# Mutating a nanobody against a divalent cation tolerance protein

The target was a divalent cation tolerance protein from Actinomycetes, possibly one domain of it: MTHVVVITTTATADAAADLGRAAVTRGLAACAQLVGPIRSIYRWEGAVQDDTEHQCWLKTTLEQVEPLTAFITEHHDYDVPEVIALPVVGGSPAYLDWVSAAVR

The starting binder was a nanobody (VHH): QVQLVESGGGLVQPGGSLRLSCAASGFTFSRSRMNWYRQVPGQGLEWVTSILSSGTTFYADSVKGRFTVSRDNPKSTVSLQMNSLKPEDTGVYYCMAVGFRGPSGIHWGQGTQVTVSS

This is the structural model for those sequences.
């Protein structure tokens, strides 16, 4: 069983919380951790932007990445939302077993 | 100056149809996610549908199969065709635009009233 952390970035803390709550409620993730505020520096429309943003970190399994990405894209405010998956290369076995059991 | 102006609301009988339009100006419409929300009496603000800059569409379960969102980038307009209307569709419908990312790219229209009543 391959475990992953899916990260998405939102404009507000409430948006991150809403996505996280919905993902957990639907069994798409075992846990949602809200991280922020963060400072995002990126180029858009010919200028470098410097925004305050927020993240939702979702503990899940590789099998859930596709449906979770689709869910986040559908319910996200942004046109091209950040949704990335990072592999968990190791961890406490009891915690990882719990993650697998908690998702659909 | 960013403006979103909704139109096409009105009174219609159950089972009827309406087409809402949202005229946009003052931002890069073709690179924006466009959304319809509604304020239903006695409830909070409810997401109805989105259309991405790519043309990909998403719908709330309550409107799937009845509503169709579309966009015309040359005219900077987004439209909502509402068929088989029900009394529970009654509300103020808002157009909302979000750019690529970031809080400063969120823009709301003033809303248009839709009333479904016999």
């Amino acid at each position: 069983m391959t475990h992953v952390v899916v990260i998405t970035t939102t404009a507000t803390a409430d948006a991150a919380a809403d996505l996280g709550r919905a993902a957990v409620t639907r069994g798409l993730a075992a846990c949602a951790q809200l991280v922020g505020p963060i400072r995002s520096i990126y180029r858009w429309e010919g200028a470098v932007q410097d925004d305050t943003e927020h993240q939702c970190w979702l503990k899940t399994t590789l099998e859930q990445v596709e449906p979770l990405t689709a869910f986040i894209t559908e319910h996200h405010d942004y046109d091209v939302p950040e949704v990335i998956a990072l592999p968990v290369v190791g961890g406490s076995p009891a915690y990882l077993d719990w993650v697998s059991a908690a998702v659909r | 100056q960013v403006q979103l102006v909704e139109s096409g609301g009105g009174l219609v009988q159950p089972g009827g149809s309406l087409r809402l339009s949202c005229a946009a100006s003052g931002f890069t419409f073709s690179r924006s996610r466009m959304n319809w929300y509604r304020q239903v009496p006695g409830q909070g603000l409810e997401w109805v549908t989105s259309i991405l800059s790519s043309g990909t569409t998403f719908y709330a379960d309550s409107v799937k199969g009845r509503f169709t969102v579309s966009r015309d980038n040359p005219k900077s307009t987004v439209s909502l065709q509402m068929n088989s209307l029900k009394p529970e569709d009654t509300g103020v419908y808002y157009c909302m635009a979000v750019g690529f990312r970031g809080p400063s790219g969120i823009h709301w229209g003033q809303g248009t009233q839709v009333t479904v009543s016999s």

The site comprised the target's strand residues Thr9, Ser40, Tyr42, Trp44, Asp51 and Glu53, helical Thr73 and Glu74, and loop residues Ala11, Glu45, His76 to Val80 and Glu82. It thus mixed aromatic rings with many acidic side chains.

All structures and binding effects here came from calculation, not experiment. Each candidate was made from, and compared with, the best design so far, called the reference. Residues are numbered sequentially along each chain, without an antibody numbering scheme.

## G99A

This mutation added a methyl group to Gly99 in the binder's CDR3. The starting design had no reliable placement on the target, so the glycine had no assignable contacts.

The candidate was predicted to bind worse. It also lacked a clear binding mode, leaving no contacts to explain the result.

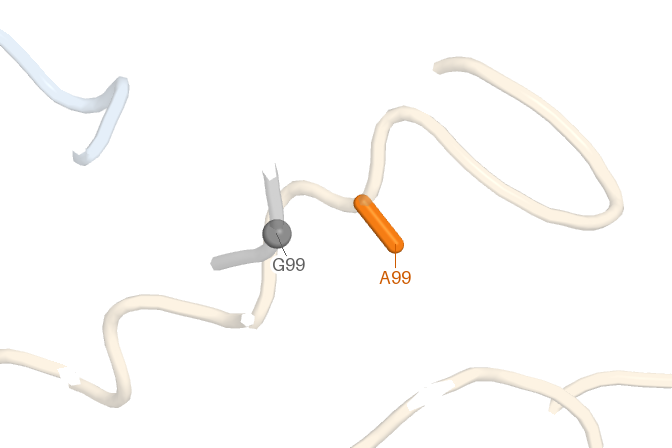
G99A, with no target residue near enough to draw; close-ups show old side chains in gray, new ones in orange and target residues in blue. Each close-up shows one of several predicted models, with close polar atoms joined by dashes; only those that persist from model to model count as bonds in the text.

## R31K/R101A

Arg31 in CDR1 became lysine, and Arg101 in CDR3 became alanine. Neither arginine had defined partners in the starting design.

The calculation disfavored the pair, and placement remained uncertain. Removing a positive charge may have been costly against an acidic surface, but the two effects could not be separated.

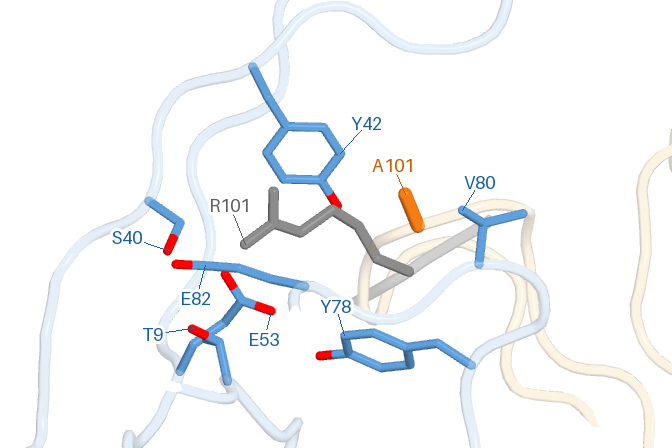
R101A with target residues including Tyr42, Glu53, Tyr78 and Glu82.

## F58W/G105N

Phe58 in CDR2 grew to tryptophan, and Gly105 in CDR3 gained an amide side chain. Again, the old contacts were unknown.

This candidate was predicted to bind better and became the reference. A defined complex emerged, with Trp58 lying against the target's Thr73 and Glu74, and Asn105 grazing its Tyr42 and Trp44. The larger ring may have covered more of the helix, though either mutation could have been responsible.

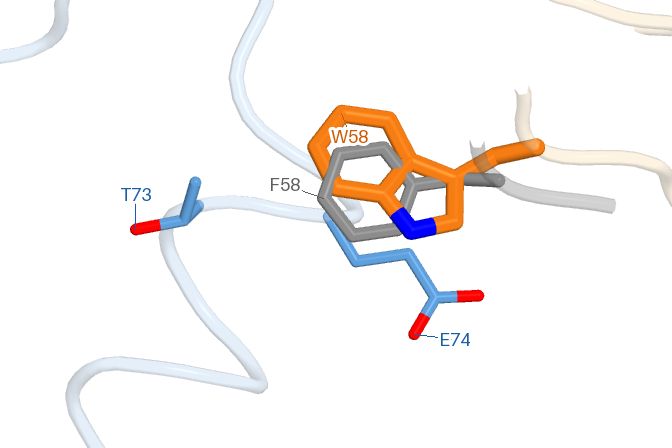
F58W beside the target's Thr73 and Glu74.

## I106R

Ile106 in CDR3, which only brushed the target's Ala11, was replaced by a long, positively charged arginine.

On this reference, the mutation was expected to hurt badly, and the model no longer settled on a binding mode. Losing so light a contact hardly explained that. Evidently, adding positive charge near an acidic site was not sufficient in itself.

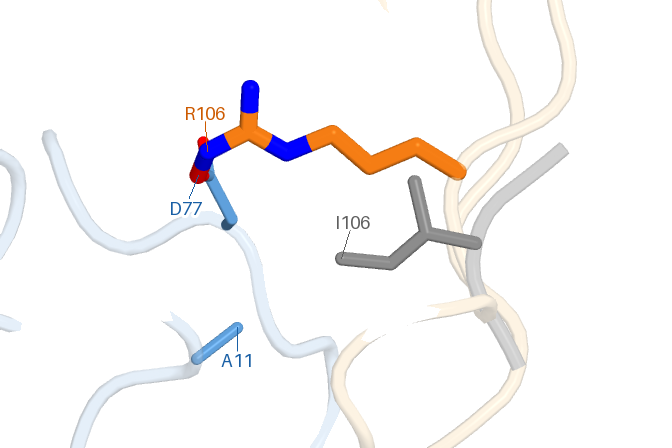
I106R with the target's Ala11 and Asp77.

## S53D/W58N/G102S/I106L

The binder's Ser53, in CDR2, hydrogen-bonded to the target's Asp79 through both backbone and side chain, while Trp58 rested on Thr73 and Glu74. In CDR3, the Gly102 backbone bonded to the target's Glu53 and Tyr78, and Ile106 skimmed Ala11.

The four mutations together were predicted to be very harmful, leaving no dependable complex. Placing an aspartate beside Asp79 probably exchanged a hydrogen bond for repulsion, although the other changes may have contributed.

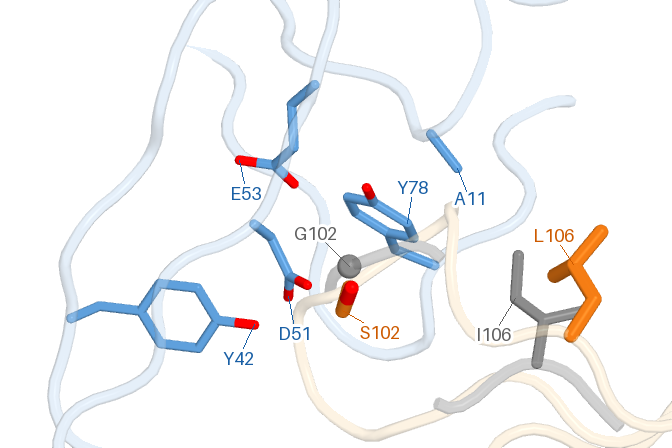
G102S and I106L, overlaid on the earlier design's pose, with the target's Ala11, Glu53 and Tyr78.

## T28K/R101H/P103M/S104R

Thr28 in CDR1 hydrogen-bonded to the target's Glu45. Arg101 formed salt bridges with the target's Glu53 and Glu82, lay against Tyr42 and Tyr78, and bonded to Tyr42 through its backbone. The binder's Pro103 contacted Ala11 and Asp51, and its Ser104 hydrogen-bonded to Asp51.

The calculation strongly disfavored this set and could not place the binder reliably. Histidine, shorter than arginine and mostly neutral, was unlikely to sustain both salt bridges, making it one plausible cause among four.

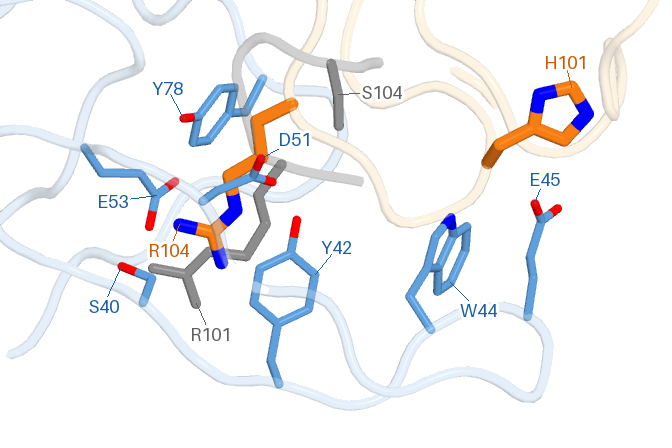
R101H and S104R, overlaid on the earlier design's pose, with the target's Tyr42, Asp51, Glu53 and Tyr78.

## R33I

Arg33 in CDR1 hydrogen-bonded to the backbone of the target's His76 and Tyr78 and lay alongside Asp77 and Asp79.

Isoleucine here was predicted to bind much worse, with no clear docking position. This single mutation pointed directly to the arginine's value. Its guanidinium could donate hydrogen bonds and complement the acidic loop, whereas a short hydrocarbon branch could do neither.

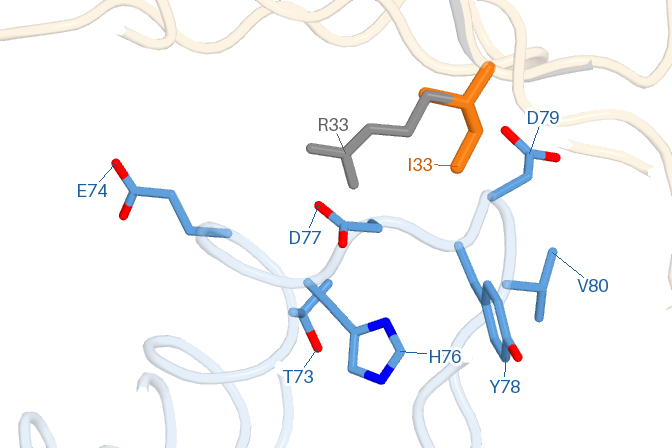
R33I, overlaid on the earlier design's pose, with target residues including His76, Asp77, Tyr78 and Asp79.

## T28Y/S53L

Two small hydroxyl-bearing residues gave way to bulkier ones. The binder's Thr28 had hydrogen-bonded to the target's Glu45, and its Ser53 to Asp79.

The pair was expected to hurt considerably, and the defined complex was lost. Leucine, like aspartate before it, could not replace the serine as a side-chain donor to Asp79. That was a possible cause, as was the tyrosine.

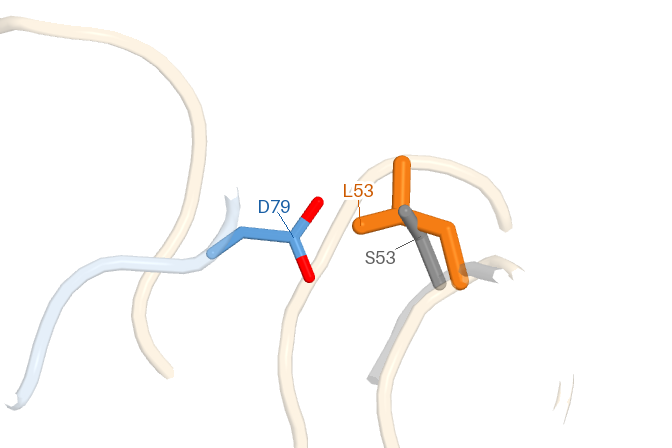
S53L, overlaid on the earlier design's pose, with the target's Asp79.

## S32Y

Ser32 in CDR1, in only marginal contact with the target's Asp79, became tyrosine.

The mutation was predicted to be helpful and was carried forward with Trp58 and Asn105. Tyr32 settled against the target's Trp44, probably burying ring surface that serine could not reach. In this new reference, Asn105 also hydrogen-bonded to the target's Tyr42 and rested against Trp44.

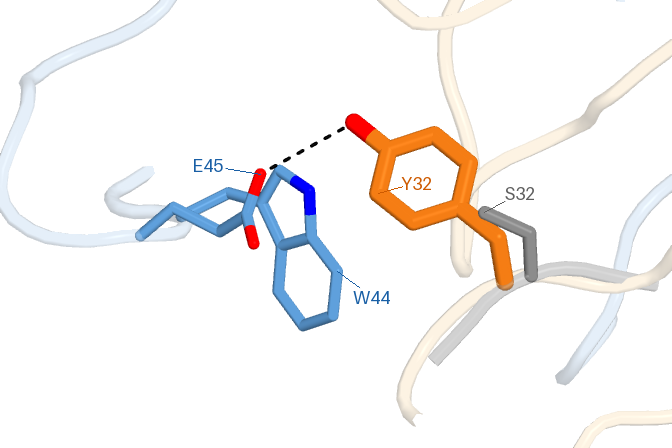
S32Y with the target's Trp44 and Glu45.

## L52I/G102D

Leu52 in CDR2 lightly touched the target's Asp79, and the Gly102 backbone hydrogen-bonded to its Tyr78.

The candidate was predicted to bind far worse and had no trustworthy placement. An aspartate at 102 would have brought negative charge near the target's Asp51 and Glu53, and any side chain might have disturbed a backbone shape suited to glycine. The isoleucine could also have been at fault.

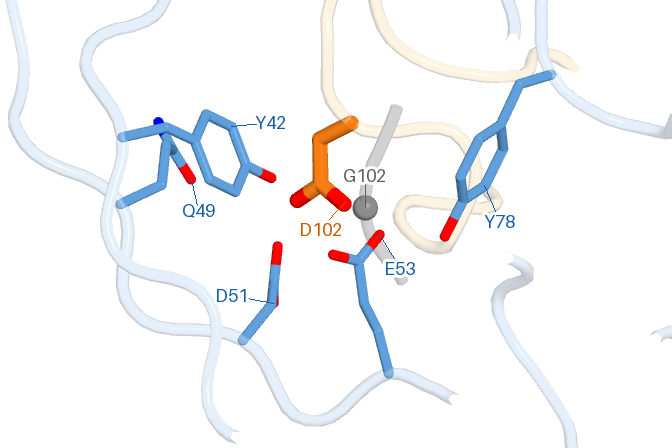
G102D, overlaid on the earlier design's pose, with target residues including Asp51, Glu53 and Tyr78.

## L52I/W58F/F100Y/S104R

In CDR2, Leu52 grazed the target's Asp79, and Trp58 covered Thr73 and Glu74. In CDR3, Phe100 nestled against the target's Tyr42, Trp44 and Val80, with a backbone-to-backbone hydrogen bond to Val80. Ser104 bonded to Asp51 through backbone and side chain.

This combination was heavily disfavored by the calculation, and no stable arrangement emerged. A tyrosine hydroxyl may have fitted poorly in the nonpolar surroundings of position 100, or arginine may have been too large at 104. Neither idea was tested alone.

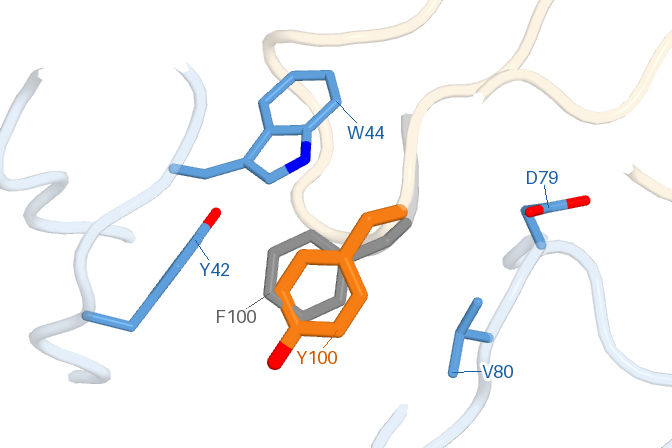
F100Y with the target's Tyr42, Trp44, Asp79 and Val80.

## Y32S/L52K/W58F/F100Y

Positions 32 and 58 reverted to their starting residues, while Leu52, at the edge of the target's Asp79, became lysine and Phe100 became tyrosine. Tyr32 had contacted the target's Trp44, Trp58 its Thr73 and Glu74, and Phe100 its Tyr42, Trp44 and Val80.

Binding was predicted to be much worse, with the placement again unresolved. Undoing the favored Tyr32 probably accounted for part of the loss, especially as another of Trp44's partners changed with it.

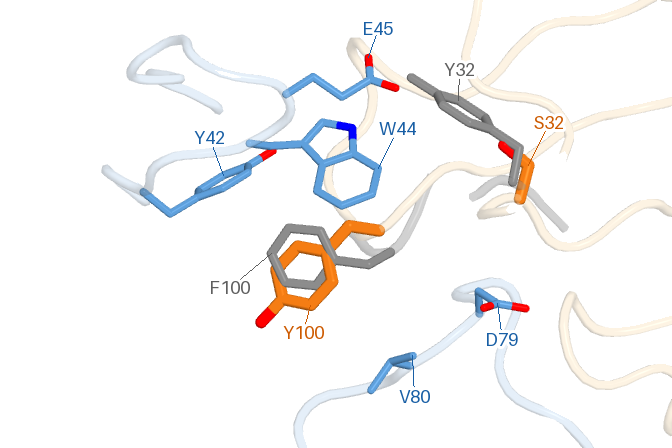
F100Y and Y32S with target residues including Tyr42, Trp44 and Val80.

## S53K/N105S

The binder's Ser53 held the target's Asp79 by hydrogen bonds. Asn105 bonded to the target's Tyr42 and leaned on Trp44.

These mutations were predicted to be very harmful, and the binder lost its defined position. Lysine complemented Asp79 in charge but may have been too long for a spot that suited serine. At 105, serine may have been too short to keep the amide's contacts.

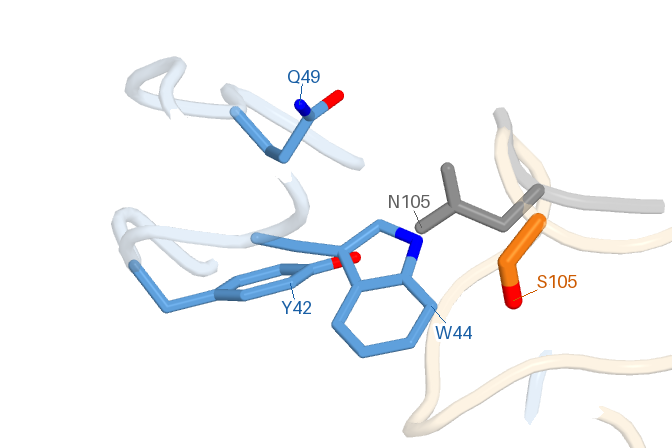
N105S with the target's Tyr42, Trp44 and Gln49.

## V98K

Val98, near the base of CDR3, sat against the target's Tyr78.

Lysine was expected to hurt severely, and it left no convincing complex. Although the target's Asp77 and Asp79 were nearby, a compact nonpolar side chain apparently suited this position better. Burying a charge without a well-placed partner could have been the cost.

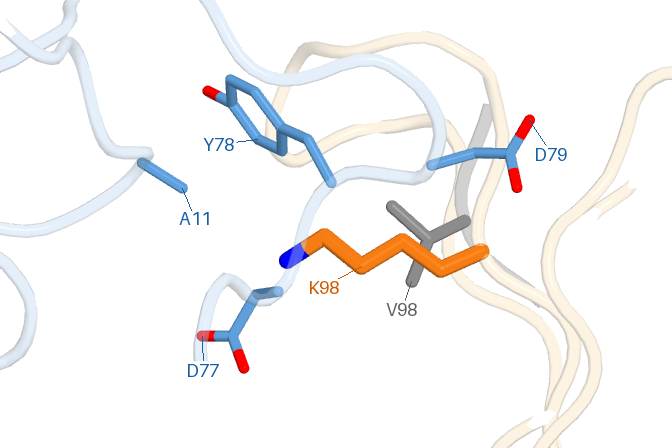
V98K with the target's Ala11, Asp77, Tyr78 and Asp79.

## F100L/R101A/G102S/N105Q

All four mutations fell in CDR3. Phe100 contacted the target's Tyr42, Trp44 and Val80, while Arg101 paired with its Glu53 and Glu82 and touched Tyr42 and Tyr78. Gly102 hydrogen-bonded to Tyr78, and Asn105 engaged Tyr42 and Trp44.

The candidate was predicted to bind far worse, without a credible docking position. Removing an aromatic ring and the charge behind both salt bridges probably stripped the center of the interface, though individual costs remained unknown.

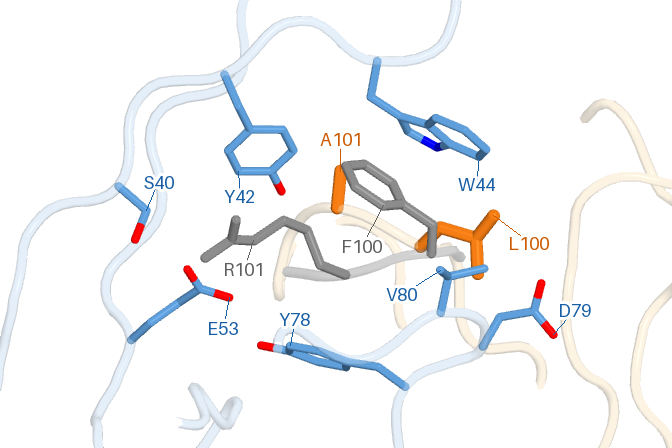
R101A and F100L, overlaid on the earlier design's pose, with target residues including Tyr42, Trp44, Glu53 and Val80.

## L52I/W58F

Two conservative mutations altered CDR2, where Leu52 brushed the target's Asp79 and Trp58 spanned Thr73 and Glu74.

The calculation strongly disfavored them, although a defined complex survived. Ile52 still brushed Asp79, Phe58 reached only Glu74, and the binder's Ser104 gained a hydrogen bond to the target's Gln49. The smaller ring or the altered branching at 52 may have mattered, but such modest contact changes did not explain so large a loss.

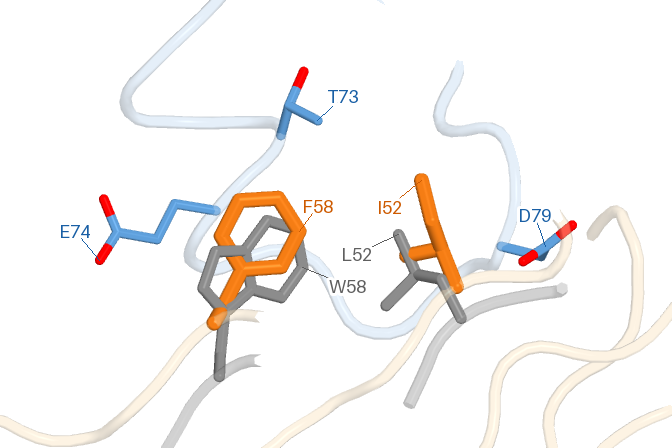
W58F and L52I with the target's Thr73, Glu74 and Asp79.

## Y32D

The binder's Tyr32, resting against the target's Trp44, became aspartate.

This mutation was predicted to be highly harmful, and no reliable binding mode remained. It removed the ring and introduced negative charge near the target's Glu45. Together with the serine comparison, it suggested that position 32 benefited from aromatic contact with Trp44.

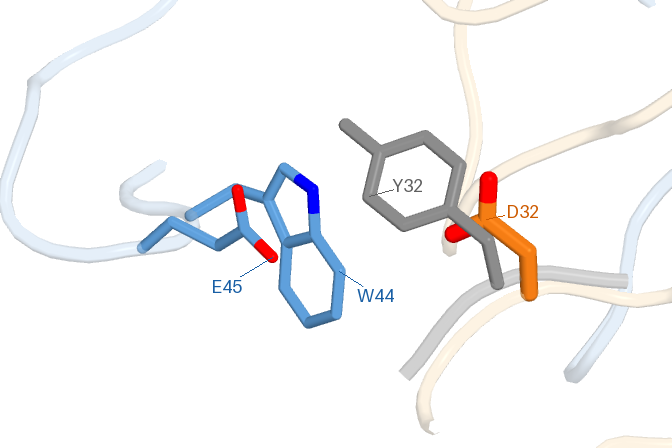
Y32D with the target's Trp44 and Glu45.

## L52M/W58V

Leu52, just touching the target's Asp79, became methionine. Trp58, lying over Thr73 and Glu74, shrank to valine.

The pair was predicted to bind worse. Met52 kept the faint contact with Asp79, but Val58 had no persistent partner. Lost helix contact was a plausible cause, yet L52I/W58F had kept more of it and fared worse still, so side-chain size at 58 could not be the whole explanation.

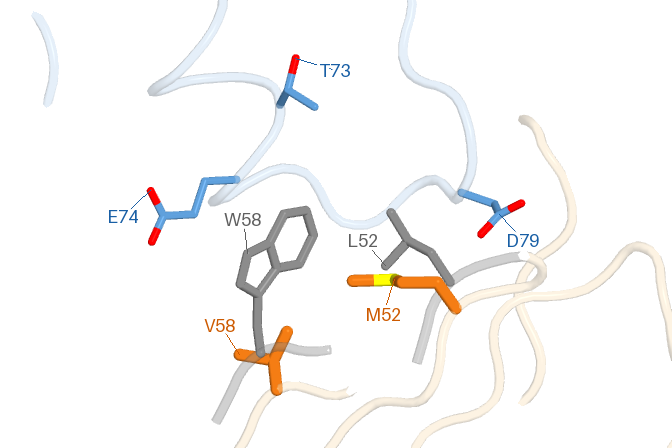
W58V and L52M with the target's Thr73, Glu74 and Asp79.

## R31S/T57I/P103A/I106R

Arg31 in CDR1 lay against the target's Trp44, while Thr57 in CDR2 had no consistent partner. In CDR3, Pro103 contacted the target's Ala11 and Asp51, and Ile106 grazed Ala11.

The calculation favored this candidate, which became the reference. Arg106 formed a salt bridge with the target's Asp77. Ser31 lightly touched Trp44 and Asp79, Ala103 skimmed Ala11, and Ile57 stayed out of steady contact. Three other binder-to-target contacts disappeared: Thr28 with Glu45, Trp58 with Thr73, and Val98 with Tyr78.

I106R alone had been strongly disfavored on an earlier reference, so its effect apparently depended on context. Replacing Pro103 may have freed the loop to present the arginine, but Tyr32 and the other mutations also differed, and none could be given the credit.

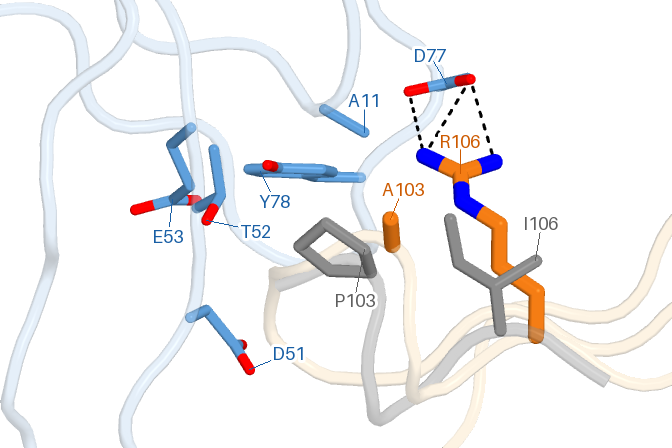
P103A and I106R with target residues including Ala11, Asp51 and Asp77.

## The resulting design and the target's preferences

The best design overall carried R31S/S32Y/T57I/F58W/P103A/G105N/I106R: QVQLVESGGGLVQPGGSLRLSCAASGFTFSSYRMNWYRQVPGQGLEWVTSILSSGTIWYADSVKGRFTVSRDNPKSTVSLQMNSLKPEDTGVYYCMAVGFRGASNRHWGQGTQVTVSS

It was predicted to bind far better than the start, with moderate confidence in the modelled interface.

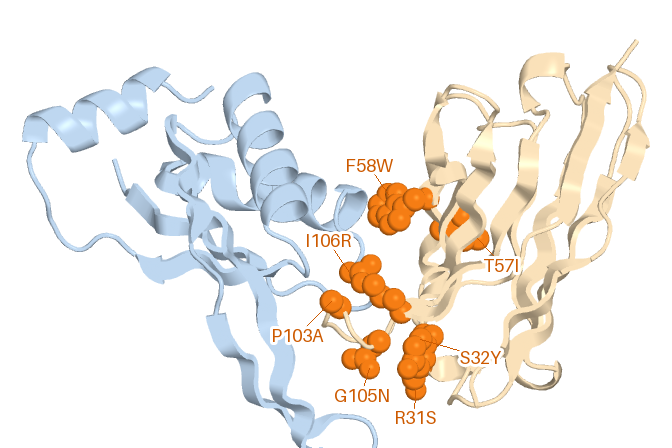
The final complex, with the target pale blue, the binder pale orange and side chains that differ from the start as orange spheres.

The predictions favored aromatic side chains against the target's Tyr42, Trp44 and Val80 patch: Phe100 against all three and Tyr32 against Trp44, with Asn105 adding a hydrogen bond to Tyr42. The binder's Trp58 covered Glu74 on the helix.

Around those rings, they favored precisely placed arginines and small hydrogen-bond donors. The binder's Arg33 engaged the target's His76 to Asp79 loop, Arg101 paired with its Glu53 and Glu82, and Arg106, in the right context, reached Asp77. The binder's Ser53 and Ser104 bonded to Asp79 and Asp51, respectively, while the backbones of Gly99, Phe100 and Gly102 bonded to Asp79, Val80 and Tyr78.

Single mutations gave the clearest evidence: the calculations favored keeping Tyr32, Arg33, Val98 and Gly99. With less certainty, because the mutations came in groups, they argued against replacing Leu52, Trp58, Phe100 or Arg101 and against enlarging Ser53, Gly102 or Ser104. More generally, they favored avoiding new acidic side chains near the target's own, and adding positive charge only where it could reach a partner.